# Substitutions in a minibinder against a bacterial tail assembly chaperone

The target was a bacterial tail assembly chaperone, or possibly one domain of it.

Target sequence: MKKFKIDLTEYNVTVSVNKRNEETNQIDLVTEEIPYPIKINLYQWLRMPGMFKGGVEICDACDLAKTIRDADDDITLDETELKLLTTAMDTLIAQKNDPARGVQALGGEVHEECIRRVFKAEEVR

Starting minibinder sequence: SLKEVLRLAAELSEKHPNFSFRFLPEIRGIYVEVNGQGLIIFPPDDDEDSDKVIITRFYGDGSPISRLIPVEDVKDFFEALLAQ

Predicted starting complex, target first:
Amino acid sequence: MKKFKIDLTEYNVTVSVNKRNEETNQIDLVTEEIPYPIKINLYQWLRMPGMFKGGVEICDACDLAKTIRDADDDITLDETELKLLTTAMDTLIAQKNDPARGVQALGGEVHEECIRRVFKAEEVR
Amino acid sequence: SLKEVLRLAAELSEKHPNFSFRFLPEIRGIYVEVNGQGLIIFPPDDDEDSDKVIITRFYGDGSPISRLIPVEDVKDFFEALLAQ
């Protein structure tokens, strides 16, 4: 069975942050560079309620999430495990953020590197 | 625990008109809004008694990023957002 290696090392991303301008008392949009905690994000997405509907898939996704959480700098996945991860991420890519309803999505440049690491993962021989 | 975070959110909501929260039972989480910034707070592994929570912050372009934060640090986290 084919195996794929995913780099889980943390990296920095640029985000926009609302900050109160003390002189004008208005909210300004400023940029910051922050670490992207790739493992916790992947972990959470695999465990989101309603992400998977079959009982076997739910169990396997939760097991994979724990393995990712506990991994060090990388993880090696087989085709079935990679499919679980790409399926979860494709679901989030297709939807829109609605924070007030607990809905998150992967629309935006901040997630590009994470998406590349998963969807362009190279086969390990 | 998640209950501690709920209690803290309720206290801050009473003190600060720009802090609001709501429990989201479908995802077993808390939605918090501070100065126009949305947060979702979950128990890791669905363990509501955990001494840690996952906080998903929606940044200015709407992008969500999740972090694992000790419950004991959540008050300082909320207060930093209130000060922005």

All structures and binding effects described here were predicted by computation, and none was measured.

## Round 1: G62→F

The substitution G62→F, in the binder's fifth strand, was predicted to be deleterious. The glycine backbone had formed a hydrogen bond with target N97, and with phenylalanine in its place the binder could no longer be positioned reliably on the target. Glycine takes up little room and allows unusual backbone angles, and either property may have been needed here. The starting design remained the running best.

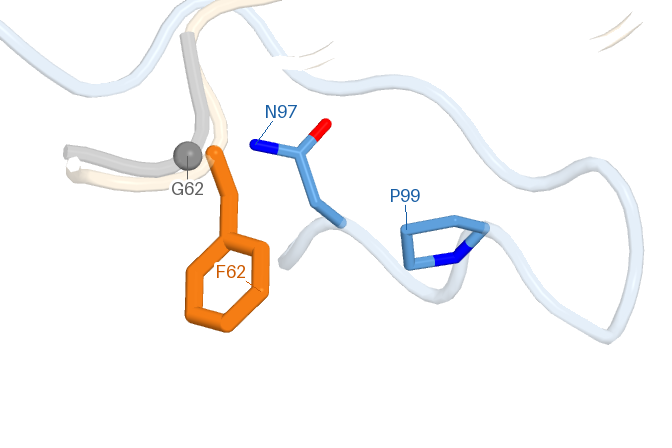
G62→F beside target N97 and P99, with the old side chain in gray, the new one in orange and target residues in blue. Each close-up shows one of several predicted models, with close polar atoms joined by dashes; some don't hold up in repeat predictions, and the text doesn't count them.

## Round 2: R67→M

Further along the same strand, R67→M was predicted to be neutral. Arginine had rested against target P37, whereas methionine only grazed target P37 and I40. Elsewhere, binder S63 gained a hydrogen bond to the backbone of target G107, and binder Q84 met target K19. These gains may have offset the looser local fit. The substitution was not kept.

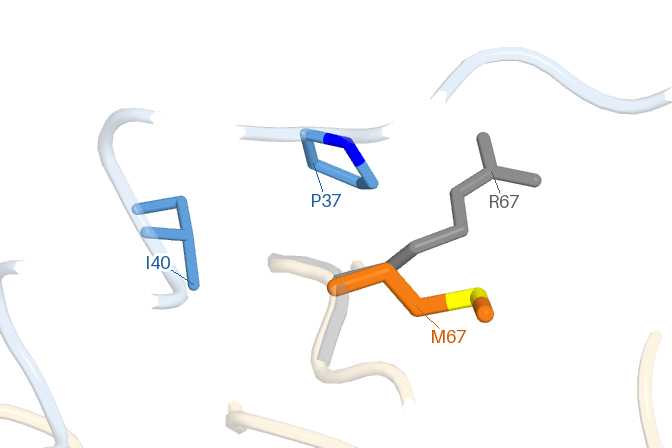
R67→M with target P37 and I40.

## Round 3: I27→N

The loop substitution I27→N was predicted to be beneficial and gave a new running best. Isoleucine had made only glancing contact with target P49 and G102, and asparagine lay just as lightly against target R101 and G102.

The clearer changes were elsewhere. Binder P44 gained a backbone hydrogen bond to target Y43, and binder Q84 settled against target K19. Binder D45 lost its hydrogen bonding to target Y43 and its salt bridge with target R69, while binder D46 lost a salt bridge with target R47. This mixed exchange does not readily explain the benefit.

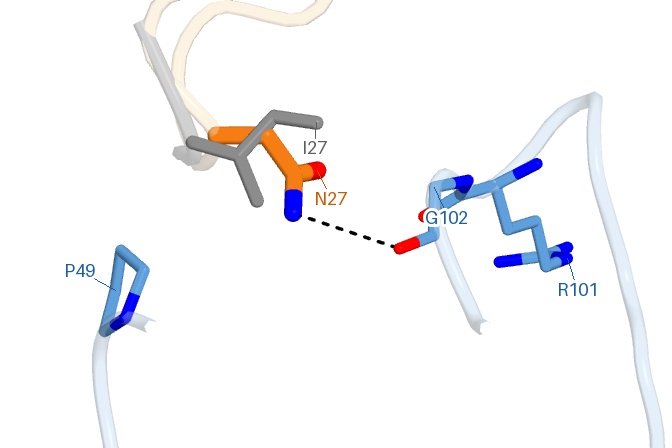
I27→N with target P49, R101 and G102.

## Round 4: D45→F

For D45→F, in another binder loop, the predicted effect was neutral. In the running best, aspartate only brushed target Y43 and R47. Phenylalanine lay against both and against target Q44, and its backbone formed a hydrogen bond with R47. Binder D46 also gained a hydrogen bond to target Y43 and a salt bridge with target R47.

However, target Y43 lost its contacts with binder P44 and I54, and binder E48 approached the similarly charged target D70. The gains and costs plausibly cancelled, and aspartate was retained.

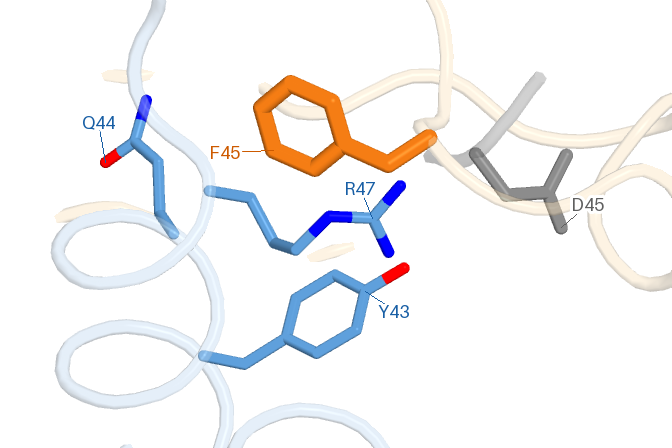
D45→F with target Y43, Q44 and R47.

## Round 5: Y59→F

Y59→F, in the fourth strand, was predicted to be strongly deleterious and was discarded. Both rings lay on the same hydrophobic patch of target V15, V17 and I34, so the contacts do not account for the loss. Since the residues differ only by a hydroxyl, that group may have mattered for solvation or for the binder's own conformation.

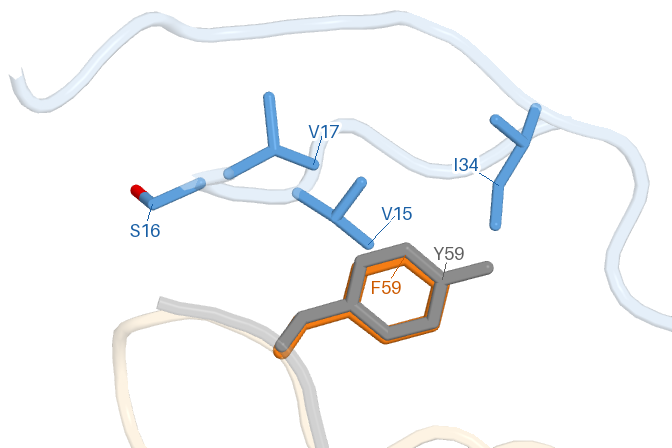
Y59→F with target V15, S16, V17 and I34.

## Round 6: F58→L

At the neighbouring strand position, F58→L had a strongly deleterious predicted effect. Phenylalanine had fitted against target N97, P99 and Q104, while the leucine variant yielded no dependable model of the complex. An aromatic ring offers a broad, flat face to proline and to side-chain amides, which the smaller, branched leucine probably could not reproduce. The running best kept F58.

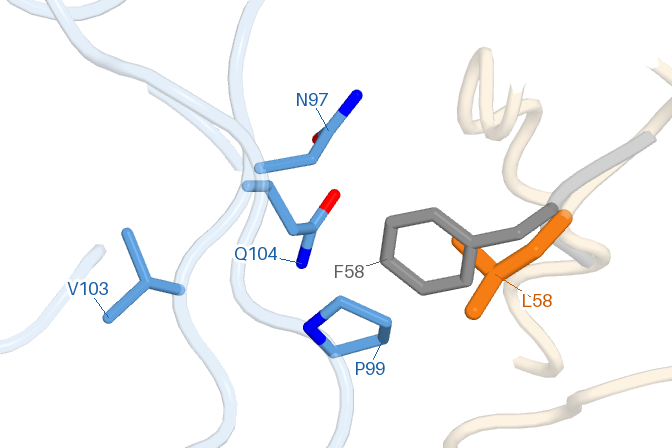
F58→L with target N97, P99, V103 and Q104.

## Round 7: E26→V, F58→M and G60→T

Together, E26→V, F58→M and G60→T were predicted to be strongly deleterious, and none was carried forward. Beforehand, the binder's loop residue E26 had only skimmed target P49, F58 had engaged target N97, P99 and Q104, and the loop residue G60 had shared a backbone hydrogen bond with target S16. Afterwards, the binder's placement was uncertain.

Loss of the aromatic ring is a plausible cause, given round 6. A branched threonine could also have strained the loop, and the three effects could not be separated.

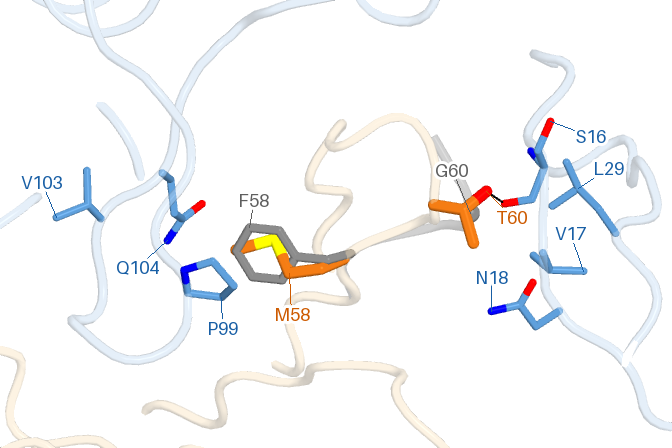
F58→M and G60→T with target S16, V17, N18, L29, P99, V103 and Q104.

## Round 8: S66→N

A beneficial effect was predicted for S66→N in the fifth strand, and it joined the running best. Serine had formed a backbone hydrogen bond with target N41 and a side-chain one with target Q44. Asparagine preserved the backbone bond, formed side-chain hydrogen bonds with target N41 and Q104, and fitted against target I40, N41 and Q44. Its longer amide, with separate donor and acceptor groups, seems well suited to bridging this amide-rich surface.

Binder I54 also gained contact with target Q44, and binder R67 bonded to the backbone of target P35. Binder T56 lost its hydrogen bond to target Q44, and binder Q84 left target K19.

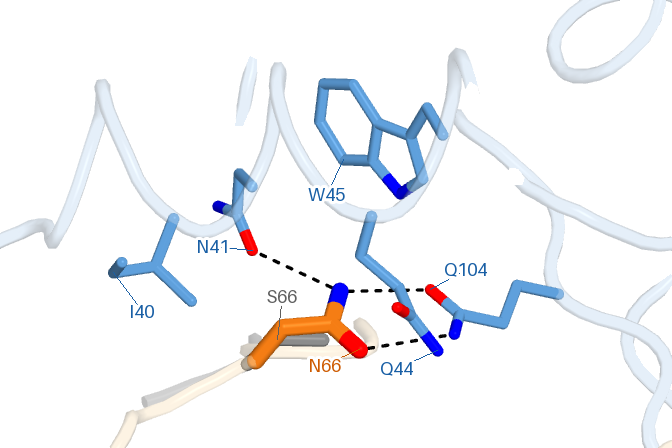
S66→N with target I40, N41, Q44, W45 and Q104.

## Round 9: E26→A

Shortening a loop side chain with E26→A was neutral in the prediction. Glutamate and alanine each made only marginal contact with target P49, which suggests that the carboxylate contributed little to the interface. The running best was unchanged.

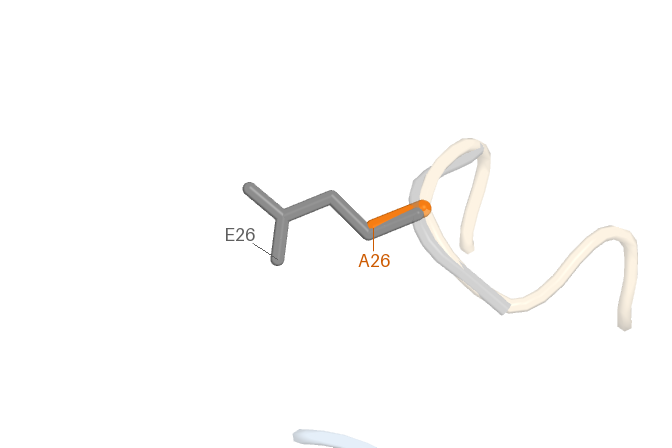
E26→A, with no target residue near enough to be drawn.

## Round 10: P44→A, P64→A and K75→E

The combination of P44→A in a loop, P64→A in the fifth strand and K75→E in the second helix was predicted to be beneficial. All three entered the running best. Binder A44 kept the backbone hydrogen bonds to target Y43 and R47. Binder A64 kept the one to target H111 but gave up proline's close fit against target Q104, A105 and H111. Neither residue at position 75 touched the target consistently.

Binder D61 came to lie against target V15 and S16 and formed a hydrogen bond with the S16 backbone, while binder T56 drew away from target Q104. Removing prolines may have let the backbone settle more favourably, but a charge effect was also possible, and no single substitution can be credited.

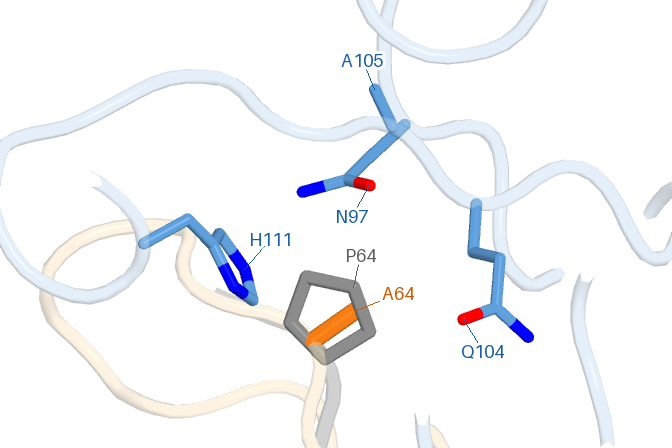
P64→A with target N97, Q104, A105 and H111.

## Round 11: I40→V

In the binder's third strand, I40→V was predicted to be neutral. Isoleucine had sat against target G102, whereas the shorter valine only just reached target P99 and G102. The looser contact apparently cost little, but it brought no advantage, and isoleucine stayed.

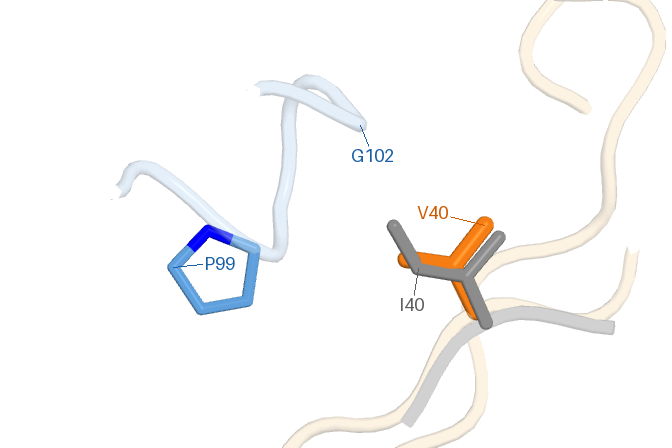
Binder I40→V with target P99 and G102.

## Round 12: Q84→N

Q84→N, at the binder's C terminus, left predicted binding essentially unchanged and was not adopted. Both amide side chains rested against target K19, so this peripheral contact appeared to tolerate the loss of a methylene group.

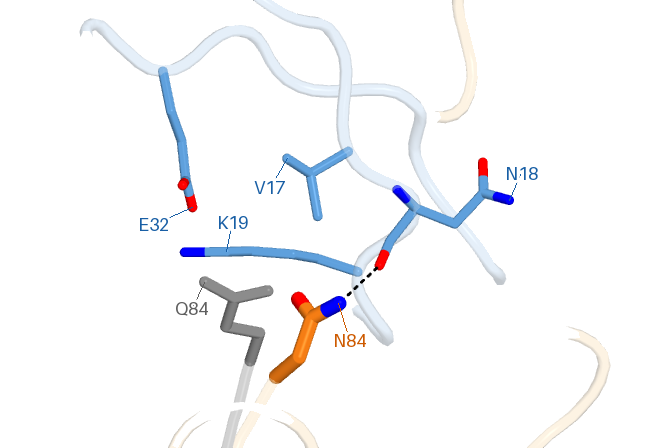
Q84→N with target V17, N18, K19 and E32.

## Round 13: K52→E

The charge reversal K52→E, in the fourth strand, was predicted to be neutral. Lysine had no persistent partner on the target, whereas glutamate formed a salt bridge with target R69. Binder L68 also met R69, and binder D46 paired with target R47. Surface ion pairs often barely repay the cost of shedding water, which may explain the lack of benefit. Lysine was retained.

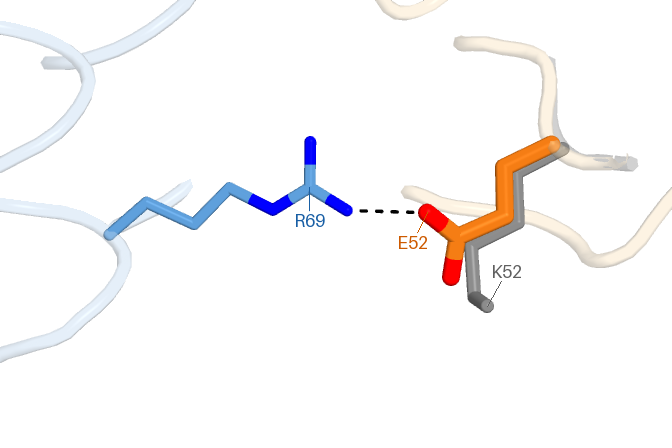
K52→E with target R69.

## Round 14: R22→L, E26→Q and D45→Q

Combining R22→L in the first strand with the loop substitutions E26→Q and D45→Q was predicted to be strongly deleterious. Arginine had lain against target A100 and formed a hydrogen bond with its backbone, but leucine, whose side chain cannot donate one, scarcely reached it. Position 26 remained marginal to target P49, and position 45 kept only a faint contact with target R47.

Binder F42 lost contact with target Q44, and binder A44 lost its backbone bond to target Y43. New polar contacts, from binder D46 to target Y43 and R47 and from binder E48 to target R69, did not compensate. Because earlier single substitutions at 26 and 45 had been neutral, R22→L is the likeliest cause, although it was not isolated. The set was rejected.

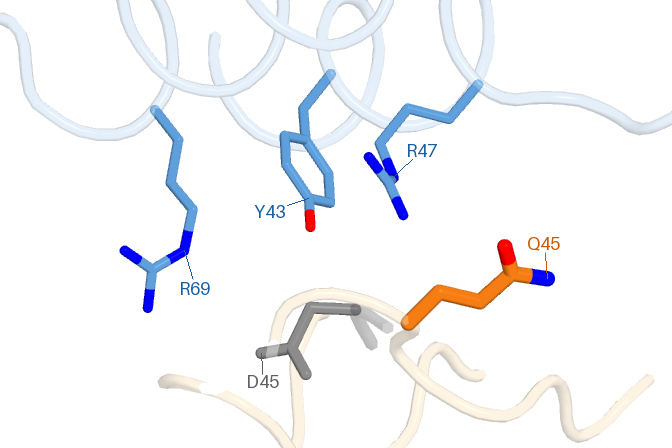
D45→Q with target Y43, R47 and R69.

## Round 15: R22→K

The prediction for R22→K was neutral. Lysine lost arginine's close fit against target A100 but preserved the hydrogen bond to its backbone. Taken with round 14, this suggests that a long, positively charged donor mattered more than the guanidinium group itself. Arginine remained in the running best.

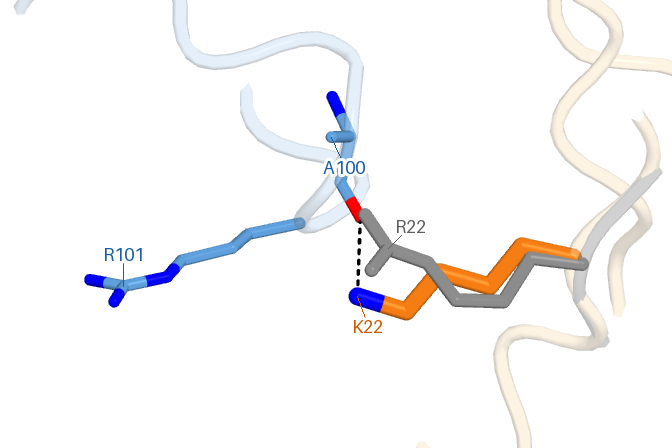
R22→K with target A100 and R101.

## Round 16: N27→M

N27→M, at the loop position changed in round 3, was predicted to be beneficial and was carried forward. Asparagine by then rested on target G102, and methionine extended that contact to target P49. Binder F42 gained contact with target M48 and binder T56 formed a hydrogen bond with target Q104, although binder I65 parted from target Y36.

Hydrophobicity alone is an unlikely explanation, because asparagine had earlier outperformed isoleucine. Methionine's long, unbranched side chain may have spanned a gap that the β-branched isoleucine fitted poorly.

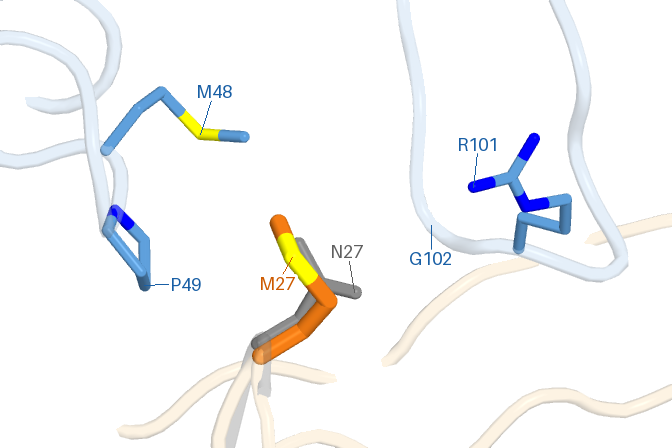
N27→M with target M48, P49, R101 and G102.

## Round 17: G60→A

Adding a methyl group with G60→A was predicted to be neutral. The backbone hydrogen bond with target S16 survived, and alanine added contact with target S16 and V17. Binder R22, L24 and A44 gained contacts with target A100, R101 and R47, respectively, but those acquired in round 16 with target P49, M48 and Q104 disappeared. The loop thus seemed to have room for a small side chain, without net benefit, and glycine was kept.

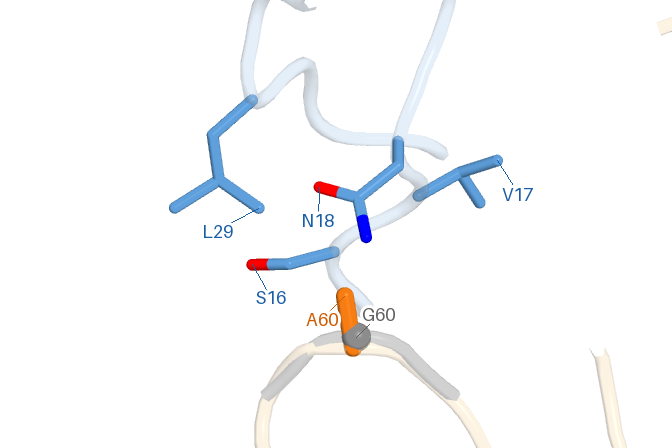
G60→A with target S16, V17, N18 and L29.

## Round 18: I40→V

Binder I40→V, now made in the design carrying M27, was again predicted to be neutral. This time valine sat against both target P99 and G102, where isoleucine had engaged only G102. Either aliphatic residue appeared adequate, and the running best kept isoleucine.

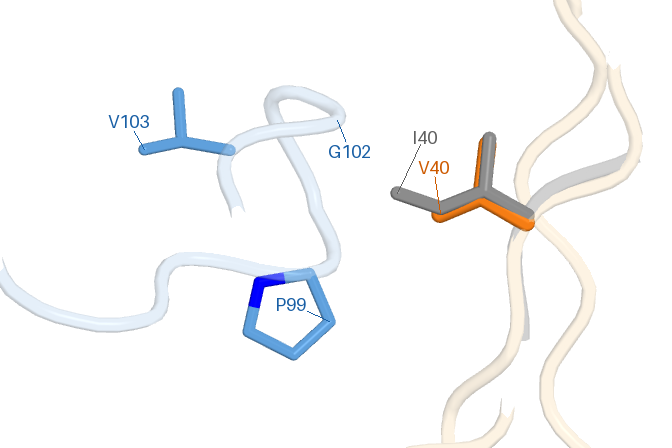
Binder I40→V with target P99, G102 and V103.

## Round 19: Y31→R

In the second strand, Y31→R was predicted to be deleterious and was not kept. Arginine preserved tyrosine's contacts with target P99 and A100 and added a hydrogen bond to the P99 backbone. Binder E26 gained a salt bridge with target R101, and binder A64 and I65 met target Q104 and Y36, respectively.

Against this, binder M27 lost target P49, binder F42 lost target M48, and binder F58 lost target Q104. The rigid tyrosine ring may have supported this surrounding fit better than a flexible, charged side chain did.

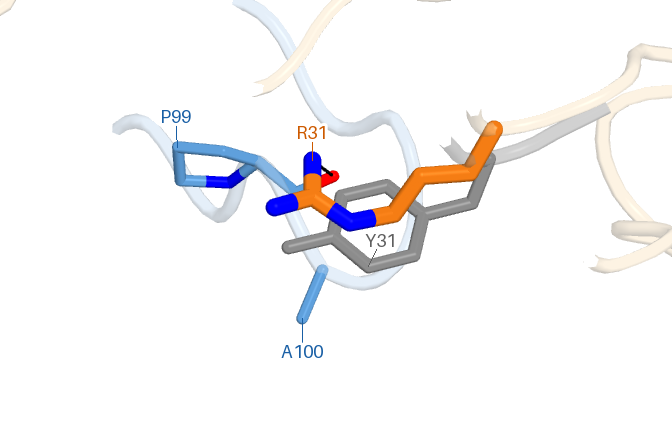
Y31→R with target P99 and A100.

## The final design

The best design overall came from round 16 and was predicted to bind far better than the starting minibinder. It carried I27→M (by way of asparagine), P44→A, P64→A, S66→N and K75→E, and its interface was modelled with confidence.

Final sequence: SLKEVLRLAAELSEKHPNFSFRFLPEMRGIYVEVNGQGLIIFPADDDEDSDKVIITRFYGDGSAINRLIPVEDVEDFFEALLAQ

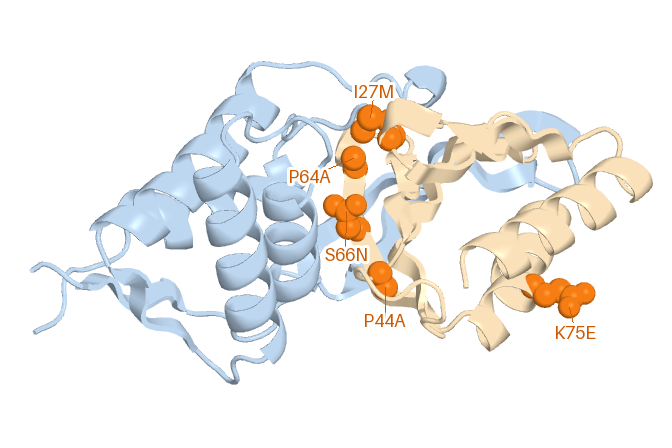
The final complex, with the target in pale blue, the binder in pale orange and side chains that differ from the start as orange spheres.

## What the predictions favour for this target

The predicted interface centred on the binder's fourth and fifth strands and the loop between them. The predictions favoured phenylalanine at binder position 58, against target N97, P99 and Q104, and tyrosine at 59, over target V15, V17 and I34. At 66 they favoured asparagine, whose amide linked target N41 and Q104. Small residues suited binder positions 60, 62 and 64, whose backbones bonded to target S16, N97 and H111: glycine or alanine at 60, glycine at 62 and alanine at 64. The last was favoured only as part of a set with A44 and E75.

Around the target loop from P99 to G102, the preferred binder residues were arginine or lysine at 22, methionine at 27, tyrosine at 31, and isoleucine or valine at 40.

The predictions argued against bulk at binder position 62, replacing the ring at 58, removing the hydroxyl at 59 and placing arginine at 31. Less certainly, they disfavoured losing the hydrogen-bond donor at 22. Extra salt bridges to target R47 and R69 brought no evident advantage, nor did the single substitutions at binder positions 26, 45, 52, 67 and 84. An added contact is therefore best judged by what happens to the rest of the modelled interface.